A binder for this site had to cover the oily side chains of a set of β-strands without stranding the nearby glutamines, glutamates and loop backbone, which need hydrogen-bond partners once water is displaced. The target was a DUF3471 domain-containing protein from Psychroserpens, and the binder was a helical miniprotein of 93 residues. All structures and effects on binding came from computational prediction, not measurement.

Target sequence: MDKTPPAEREELTLDADVLNTYMGTYEIQPGFNLAISVRDNKLYGVATGQGEVELFAAEKDKFFLKVVAAEINFTRNAEGSVESLTLFQGGQEMLGKKID

Starting binder: QSLDEAAFRRKPGESIDEYYERIAREFNPEAGPVLAYIFFAVDEETFRKDLGAIFRKVREAARELKRDFGIELSEKVIEALEEYFRLRYEELQ

The predicted pose of the binder on its target:
Amino acid sequence: MDKTPPAEREELTLDADVLNTYMGTYEIQPGFNLAISVRDNKLYGVATGQGEVELFAAEKDKFFLKVVAAEINFTRNAEGSVESLTLFQGGQEMLGKKID
Amino acid sequence: QSLDEAAFRRKPGESIDEYYERIAREFNPEAGPVLAYIFFAVDEETFRKDLGAIFRKVREAARELKRDFGIELSEKVIEALEEYFRLRYEELQ
Repeated sequence: MDKTPPAEREELTLDADVLNTYMGTYEIQPGFNLAISVRDNKLYGVATGQGEVELFAAEKDKFFLKVVAAEINFTRNAEGSVESLTLFQGGQEMLGKKID
Repeated sequence: QSLDEAAFRRKPGESIDEYYERIAREFNPEAGPVLAYIFFAVDEETFRKDLGAIFRKVREAARELKRDFGIELSEKVIEALEEYFRLRYEELQ
């Protein structure tokens, strides 16, 4: 009955101010970008030419997708601003540098 | 020698995530952005429709990868991706 994995039940609710720090466009490779946006206190990712997916917070700076097994970790610089993300998918790690 | 066709099928006792990770390992390690491209093509709107919509998106993304990046996925890889999404779709229903 209670078979929900603990990680899926541990979504963190983050303040809008924190969510806004993730917004931006991150280049994974030329022609393939991931745009991060905030709407209704939710975080969304849109890959170049693709549809929108919702990102769910596991903790500050660590997000996961529910429709596919993928995680996104944001990395901040010394000033506390987000400078990049890392997409974990299929045993692969893909760095996306913020370009705006 | 032919690469074993059975290697692209889910093995007994293998979880959906283990299956995907094994298929990803057998795909060229430098192909990570390719896999991400396909996984982002199957968005939440597509998952709400039906399995046919999901499969169409997978194949559309495969065509775009060839057109825009010169990357051609074999039919076996495409079929494995379709199987992965089928299993995921059924799990999330």

Each variant was built on and compared with the reference, the best design up to that point.

## Variant 1: positions 7 and 44

The binder's alanine 7 was changed to leucine and glutamate 44 to aspartate. Ala7 had no steady target contact. Glu44, in helix 3, lay against the target's Val53, Glu54 and Val67 and hydrogen-bonded to the Glu54 backbone, despite their like charges.

The sequence containing both replacements was predicted to bind more tightly and became the reference. Leu7 made no steady contact either. Asp44 kept the Glu54 bond and the nearby like charge, but added a backbone-to-backbone hydrogen bond with the target's Glu52. The shorter side chain may have let the two backbones approach, although neither replacement was tested alone.

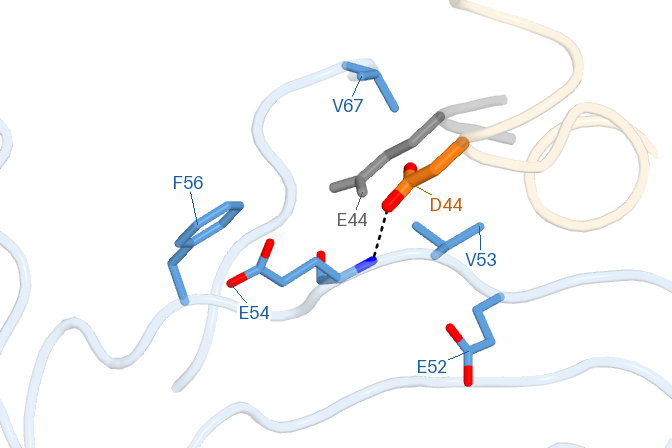
Glutamate 44 to aspartate, with the old side chain in gray, the new one in orange and target residues, including Glu52, Val53 and Glu54, in blue. Each close-up shows one of several predicted models, with close polar atoms joined by dashes; the discussion ignores those that don't recur across predictions.

## Variant 2: positions 33, 39 and 85

Proline 33 was changed to leucine, phenylalanine 39 to alanine and phenylalanine 85 to tyrosine. From helix 2, Pro33 touched the target's Met94 and Phe39 touched Val68 and Gln89. Phe85, in helix 5, also rested on Val68.

The binder was now predicted to bind far more readily, and all three replacements were kept. Leu33 lay against the target's Gln29 and Phe32, Tyr85 stayed on Val68, and Ala39 only grazed the surface. The binder's Leu35 and Tyr37 gained contacts with Gln89 and Gln50, respectively. Removing a bulky ring may have let helix 2 settle differently, but the credit could not be divided.

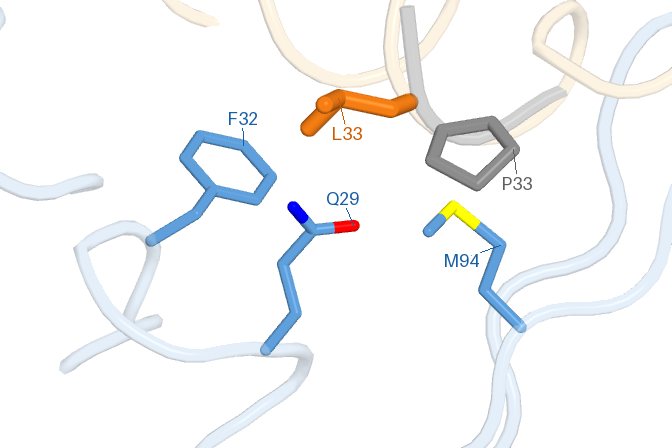
Proline 33 to leucine, with target residues Gln29, Phe32 and Met94.

## Variant 3: positions 20, 33 and 43

Tyrosine 20 was changed to phenylalanine, leucine 33 to phenylalanine and aspartate 43 to serine. Tyr20, in helix 1, touched the target's Gln89 and Gly90 and hydrogen-bonded to Gln89. Leu33 met Gln29 and Phe32, and Asp43, in a loop, met Gly51.

This binder was expected to bind more weakly than the reference and was set aside. Phe33 additionally reached Met94 and Ser43 stayed on Gly51, while Phe20, lacking the hydroxyl, lost the hydrogen bond. That loss was a plausible cause, though it was not isolated.

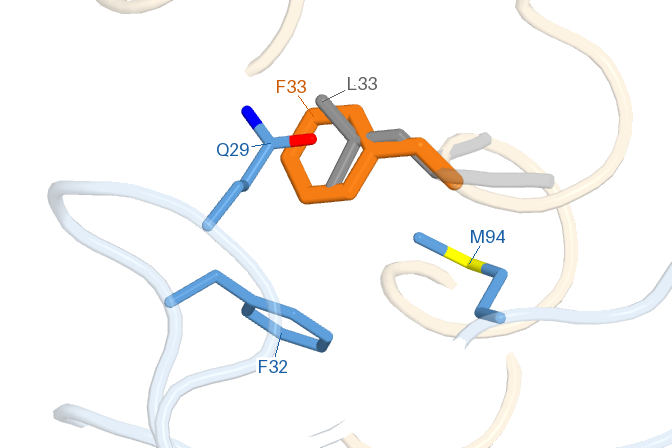
Leucine 33 to phenylalanine, with target residues Gln29, Phe32 and Met94.

## Variant 4: position 43

Aspartate 43, which rested on the target's Gly51, was changed to threonine.

With threonine in place, predicted binding was stronger, and this variant became the reference. Thr43 touched Val53 as well as Gly51. The binder's Phe40 regained contacts with Leu65 and Leu87, and Lys57 took over from Tyr37 in hydrogen-bonding to Gln50. Threonine's methyl group, absent from both aspartate and serine, probably suited the valine, and shedding a negative charge near the target's glutamates may also have helped.

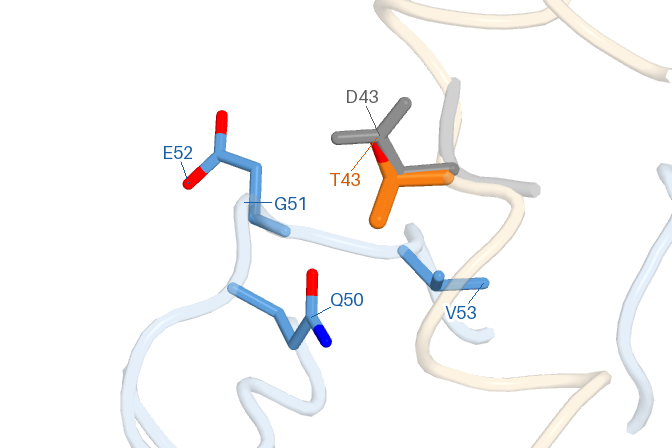
Aspartate 43 to threonine, with target residues Gln50, Gly51, Glu52 and Val53.

## Variant 5: positions 31, 32 and 47

Alanine 31 was changed to glycine, glycine 32 to proline and phenylalanine 47 to methionine. Early in helix 2, Ala31 touched the target's Gln92 and Gly32 brushed Gln92 and Met94. Phe47, in helix 3, lay on Val67.

The resulting sequence bound more loosely in the prediction and was dropped. Gly31 nearly lost Gln92, Pro32 pressed against Gln92 and Met94, and Met47 stayed on Val67. The binder's hydrogen bonds to Glu52 and Gln50 disappeared, but this variant alone could not show which replacement was responsible.

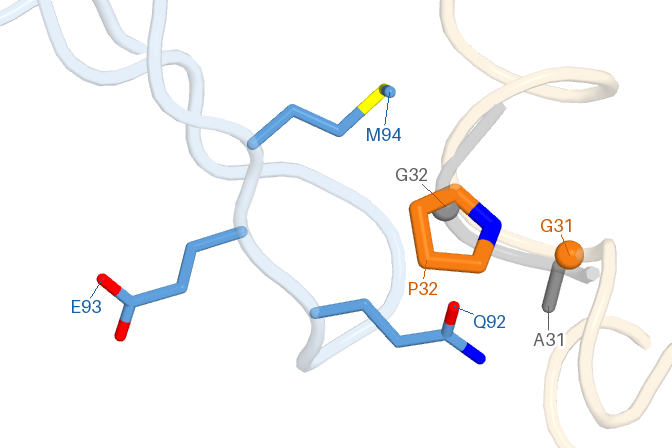
Glycine 32 to proline and alanine 31 to glycine, with target residues Gln92, Glu93 and Met94.

## Variant 6: position 91

Glutamate 91, in helix 5, was changed to arginine. It had only skimmed the target's Pro5 and Pro6.

The binder was predicted to bind about as readily as before, so the reference stood. Arg91 found no steady partner, and the binder's Arg88 left Pro6. This edge of the interface seemed indifferent to the charge reversal.

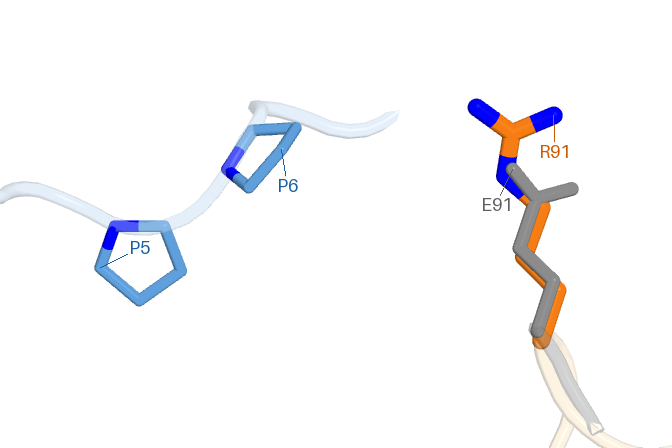
Glutamate 91 to arginine, with target residues Pro5 and Pro6.

## Variant 7: position 40

Phenylalanine 40, in helix 2, was changed to aspartate. Its ring had sat among the target's Leu34, Gly45, Val53, Leu65 and Leu87.

This binder was computed to bind far more weakly and was discarded. It could not be placed reliably on the target. Aspartate would probably leave the hydrophobic pocket underfilled while burying a charge with no partner.

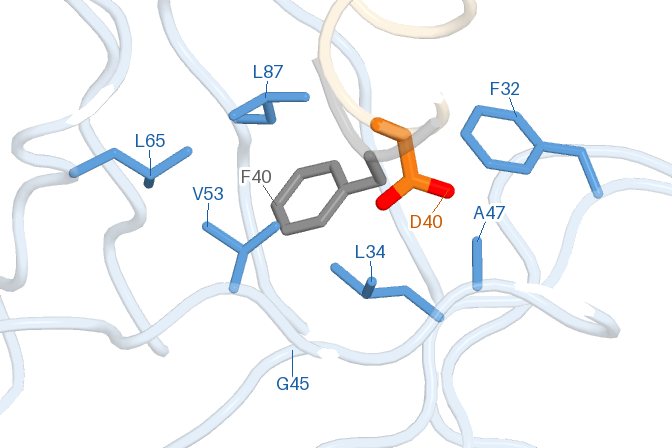
Phenylalanine 40 to aspartate, laid onto the earlier design's pose, with target residues including Leu34, Val53, Leu65 and Leu87.

## Variant 8: positions 24 and 47

Alanine 24, in helix 1, was changed to serine and phenylalanine 47 to methionine. They had touched the target's Gly90 and Val67, respectively.

With these in place, modelled binding was weaker, and neither was kept. Ser24 hydrogen-bonded to the Gly90 backbone and Met47 remained on Val67, but the binder's Phe40 lost Leu87 and Leu92 lost Val67. An added hydrogen bond need not pay, since both partners must first give up water.

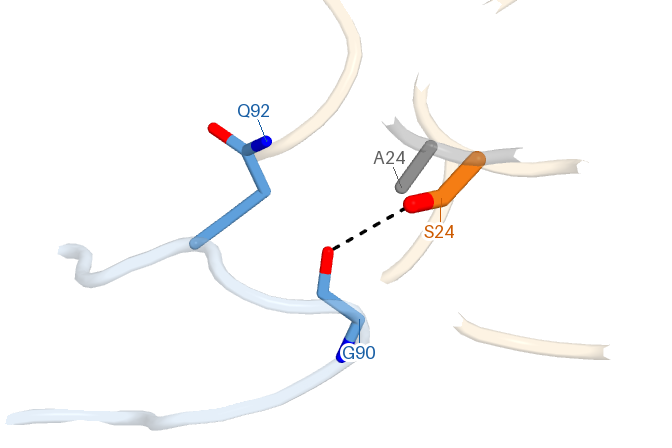
Alanine 24 to serine, with target residues Gly90 and Gln92.

## Variant 9: positions 36, 44 and 88

Alanine 36 was changed to isoleucine, aspartate 44 to serine and arginine 88 to isoleucine. Ala36 faced the target's Phe32, Asp44 held the stretch from Glu52 to Glu54, and Arg88 touched Pro6 and Val67.

The sequence containing these replacements was predicted to bind far more loosely and was dropped. Ile36 additionally reached Leu87 and Met94, and Ile88 traded Pro6 for Val68. Ser44 made neither of aspartate's hydrogen bonds, and the binder's Leu35 lost its bond to Gln89. The missing bonds, or crowding by Ile36, may have outweighed the new hydrophobic contacts.

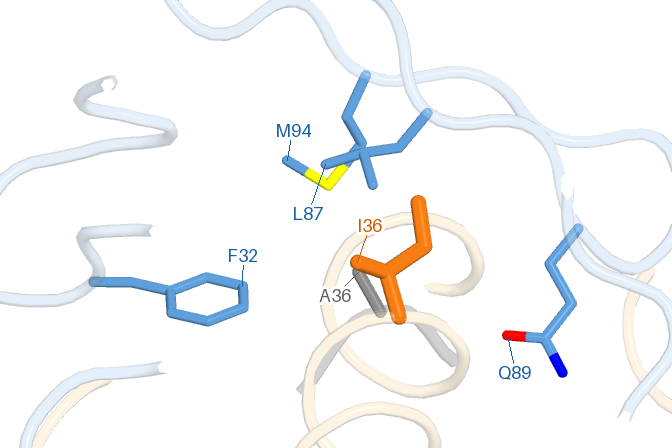
Alanine 36 to isoleucine, with target residues Phe32, Leu87, Gln89 and Met94.

## Variant 10: positions 39, 40 and 85

Alanine 39 was changed to valine, phenylalanine 40 to serine and tyrosine 85 to isoleucine. Ala39 had grazed the target's Val53, Val68 and Gln89, Phe40 had filled the pocket, and Tyr85 had covered Val68.

The binder was now expected to bind far less readily and was not kept. No dependable arrangement of the complex emerged. Emptying the pocket was the likeliest cause, though the other replacements could have contributed.

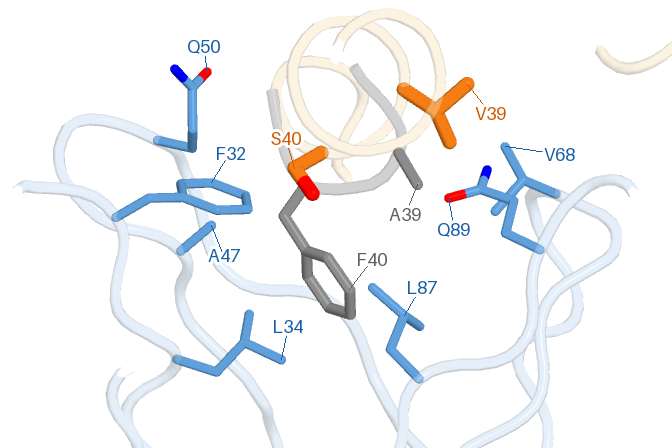
Phenylalanine 40 to serine and alanine 39 to valine, with target residues including Leu34, Val68, Leu87 and Gln89.

## Variant 11: positions 21, 57 and 92

Glutamate 21 was changed to aspartate, lysine 57 to valine and leucine 92 to isoleucine. Glu21 lay on the target's Gly90 and Gly91, Lys57 hydrogen-bonded to Gln50 from helix 4, and Leu92 touched Val67.

This binder was predicted to bind more weakly, leaving the reference unchanged. Ile92 kept Val67, but Asp21 scarcely reached the glycines and Val57 made no steady contact. Shortening either long polar side chain could have accounted for the decline.

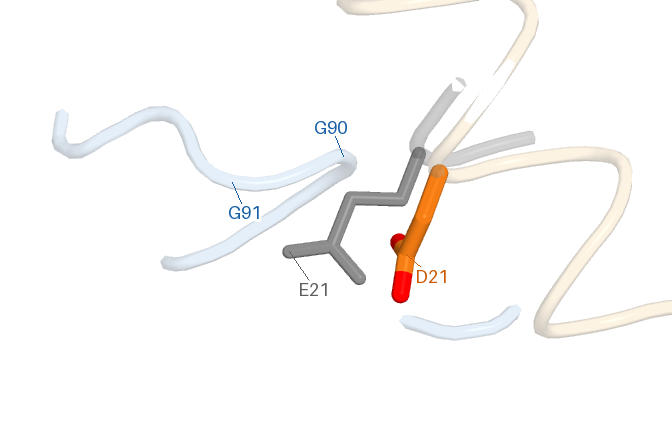
Glutamate 21 to aspartate, with target residues Gly90 and Gly91.

## Variant 12: position 47

Phenylalanine 47, resting on the target's Val67, was changed to methionine, this time alone.

With methionine in place, computed binding was weaker, and the reference stayed. Met47 still touched Val67, but the binder's Phe40 exchanged Leu65 and Leu87 for Ala47, and Asp44 lost its bond with Glu52. Phe40 had lost Leu87 in every Met47 variant, suggesting that the rigid ring at 47 helped position its neighbours. This replacement might therefore have explained variants 5 and 8 as well.

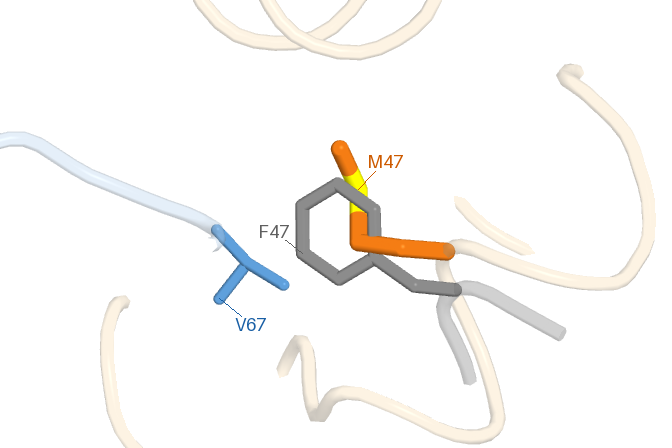
Phenylalanine 47 to methionine, with target residue Val67.

## Variant 13: position 68

Aspartate 68, in helix 4 and without a steady target contact, was changed to asparagine.

The new sequence bound with essentially unchanged predicted tightness and was not adopted. Asn68 found no partner either, and the binder's Phe69 lost contact with the target's Phe32 at no apparent cost.

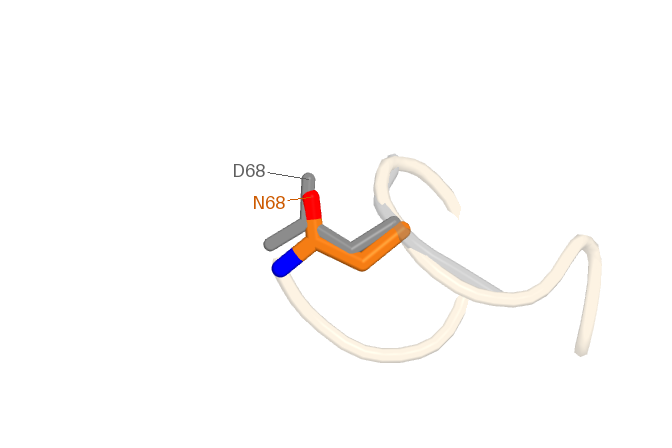
Aspartate 68 to asparagine, with no target residue close enough to be drawn.

## Variant 14: positions 33, 39 and 40

Leucine 33 was changed to phenylalanine, alanine 39 to glutamate and phenylalanine 40 to isoleucine. Leu33 had touched the target's Gln29 and Phe32, Ala39 had brushed Val53, Val68 and Gln89, and Phe40 had occupied the pocket.

The binder was predicted to bind far less readily and was discarded. Its position on the target was uncertain. Isoleucine, though hydrophobic, may have been the wrong shape for the pocket, but the charge introduced at 39 was another possible cause.

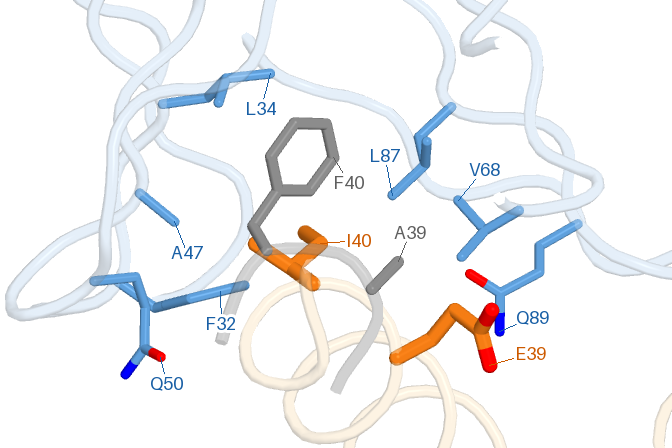
Phenylalanine 40 to isoleucine and alanine 39 to glutamate, with target residues including Leu34, Val68, Leu87 and Gln89.

## Variant 15: positions 28 and 32

Asparagine 28 was changed to glycine and glycine 32 to proline. Asn28, in a loop, had no steady contact, and Gly32 skimmed the target's Gln92 and Met94.

This binder was expected to bind about as strongly as the reference, which was retained. Gly28 stayed clear of the target, while Pro32 again settled on Gln92 and Met94. Proline thus appeared tolerated here, making it an unlikely culprit in variant 5.

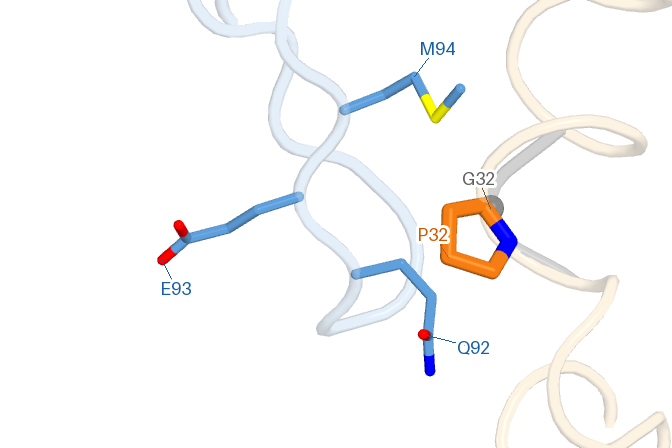
Glycine 32 to proline, with target residues Gln92, Glu93 and Met94.

## Variant 16: positions 11 and 76

Lysine 11, in a loop, was changed to arginine and lysine 76, in helix 5, to glutamate. Neither had steadily touched the target.

With both in place, predicted binding was about the same, and neither was carried forward. The new side chains also stayed off the interface, which probably explained why even a charge reversal mattered little.

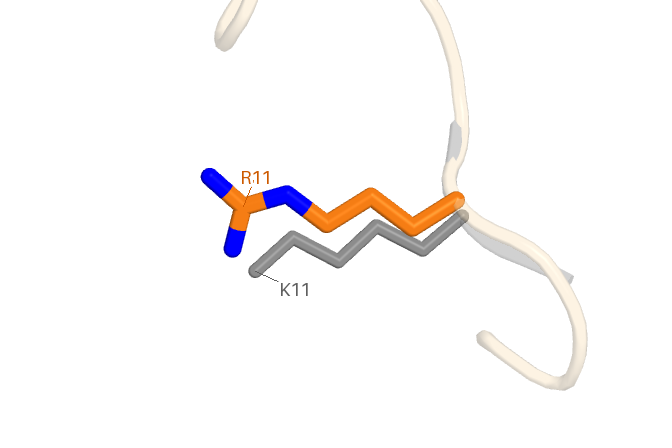
Lysine 11 to arginine, with no target residue close enough to be drawn.

## Variant 17: positions 18 and 40

Glutamate 18 was changed to asparagine and phenylalanine 40 to tryptophan. Glu18, in helix 1, had no steady contact, whereas Phe40 sat in the pocket lined by the target's Leu34, Val53, Leu65 and Leu87.

The sequence containing this pair was predicted to bind far more loosely and was dropped. No trustworthy complex was obtained. Since position 18 lay off the interface, the likelier explanation was that tryptophan's double ring did not fit the pocket.

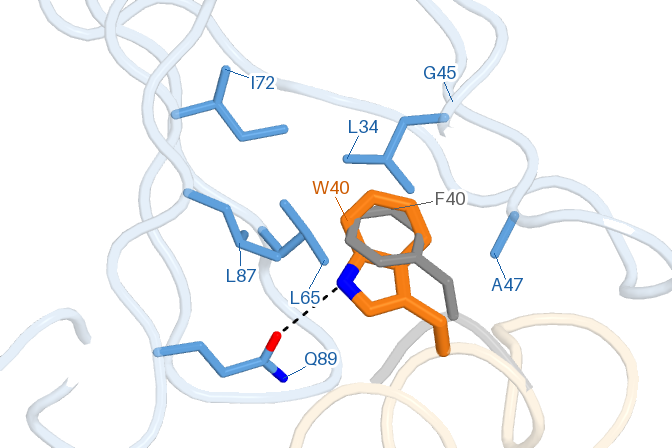
Phenylalanine 40 to tryptophan, with target residues including Leu34, Leu65, Ile72 and Leu87.

## What the predictions favored

The best design was variant 4, carrying Leu7, Leu33, Ala39, Thr43, Asp44 and Tyr85. It was predicted to bind far more strongly than the starting binder, with a confidently modelled interface.

Final binder: QSLDEALFRRKPGESIDEYYERIAREFNPEAGLVLAYIAFAVTDETFRKDLGAIFRKVREAARELKRDFGIELSEKVIEALEEYYRLRYEELQ

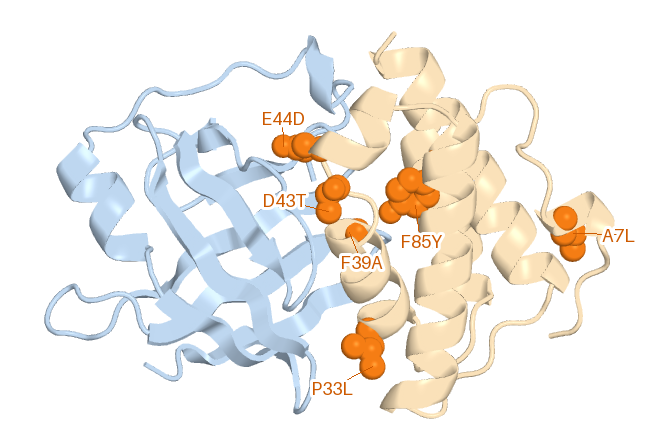
The whole final complex, with the target in pale blue, the binder in pale orange and the side chains that differ from the start as orange spheres.

Above all, the predictions favored phenylalanine at binder position 40, in the pocket formed by the target's Leu34, Gly45, Val53, Leu65 and Leu87. Every variant with a charged, small, branched or larger residue there fared far worse, although only aspartate was tested alone. Single replacements also favored phenylalanine over methionine at 47, against the target's Val67, and threonine over aspartate at 43, against Gly51 and Val53.

Evidence from combined replacements was less direct. It favored leucine at 33 against the target's Phe32, small residues at 36 and 39, and an aromatic ring at 85 over Val68. It also supported keeping the binder's hydrogen bonds from Asp44 to the backbone of Glu52 and Glu54, from Tyr20 to Gln89 and from Lys57 to Gln50. Charge changes at binder positions 68, 76 and 91 made little difference. The things to avoid were disturbing the fit of Phe40 and trading those hydrogen bonds for extra hydrophobic bulk.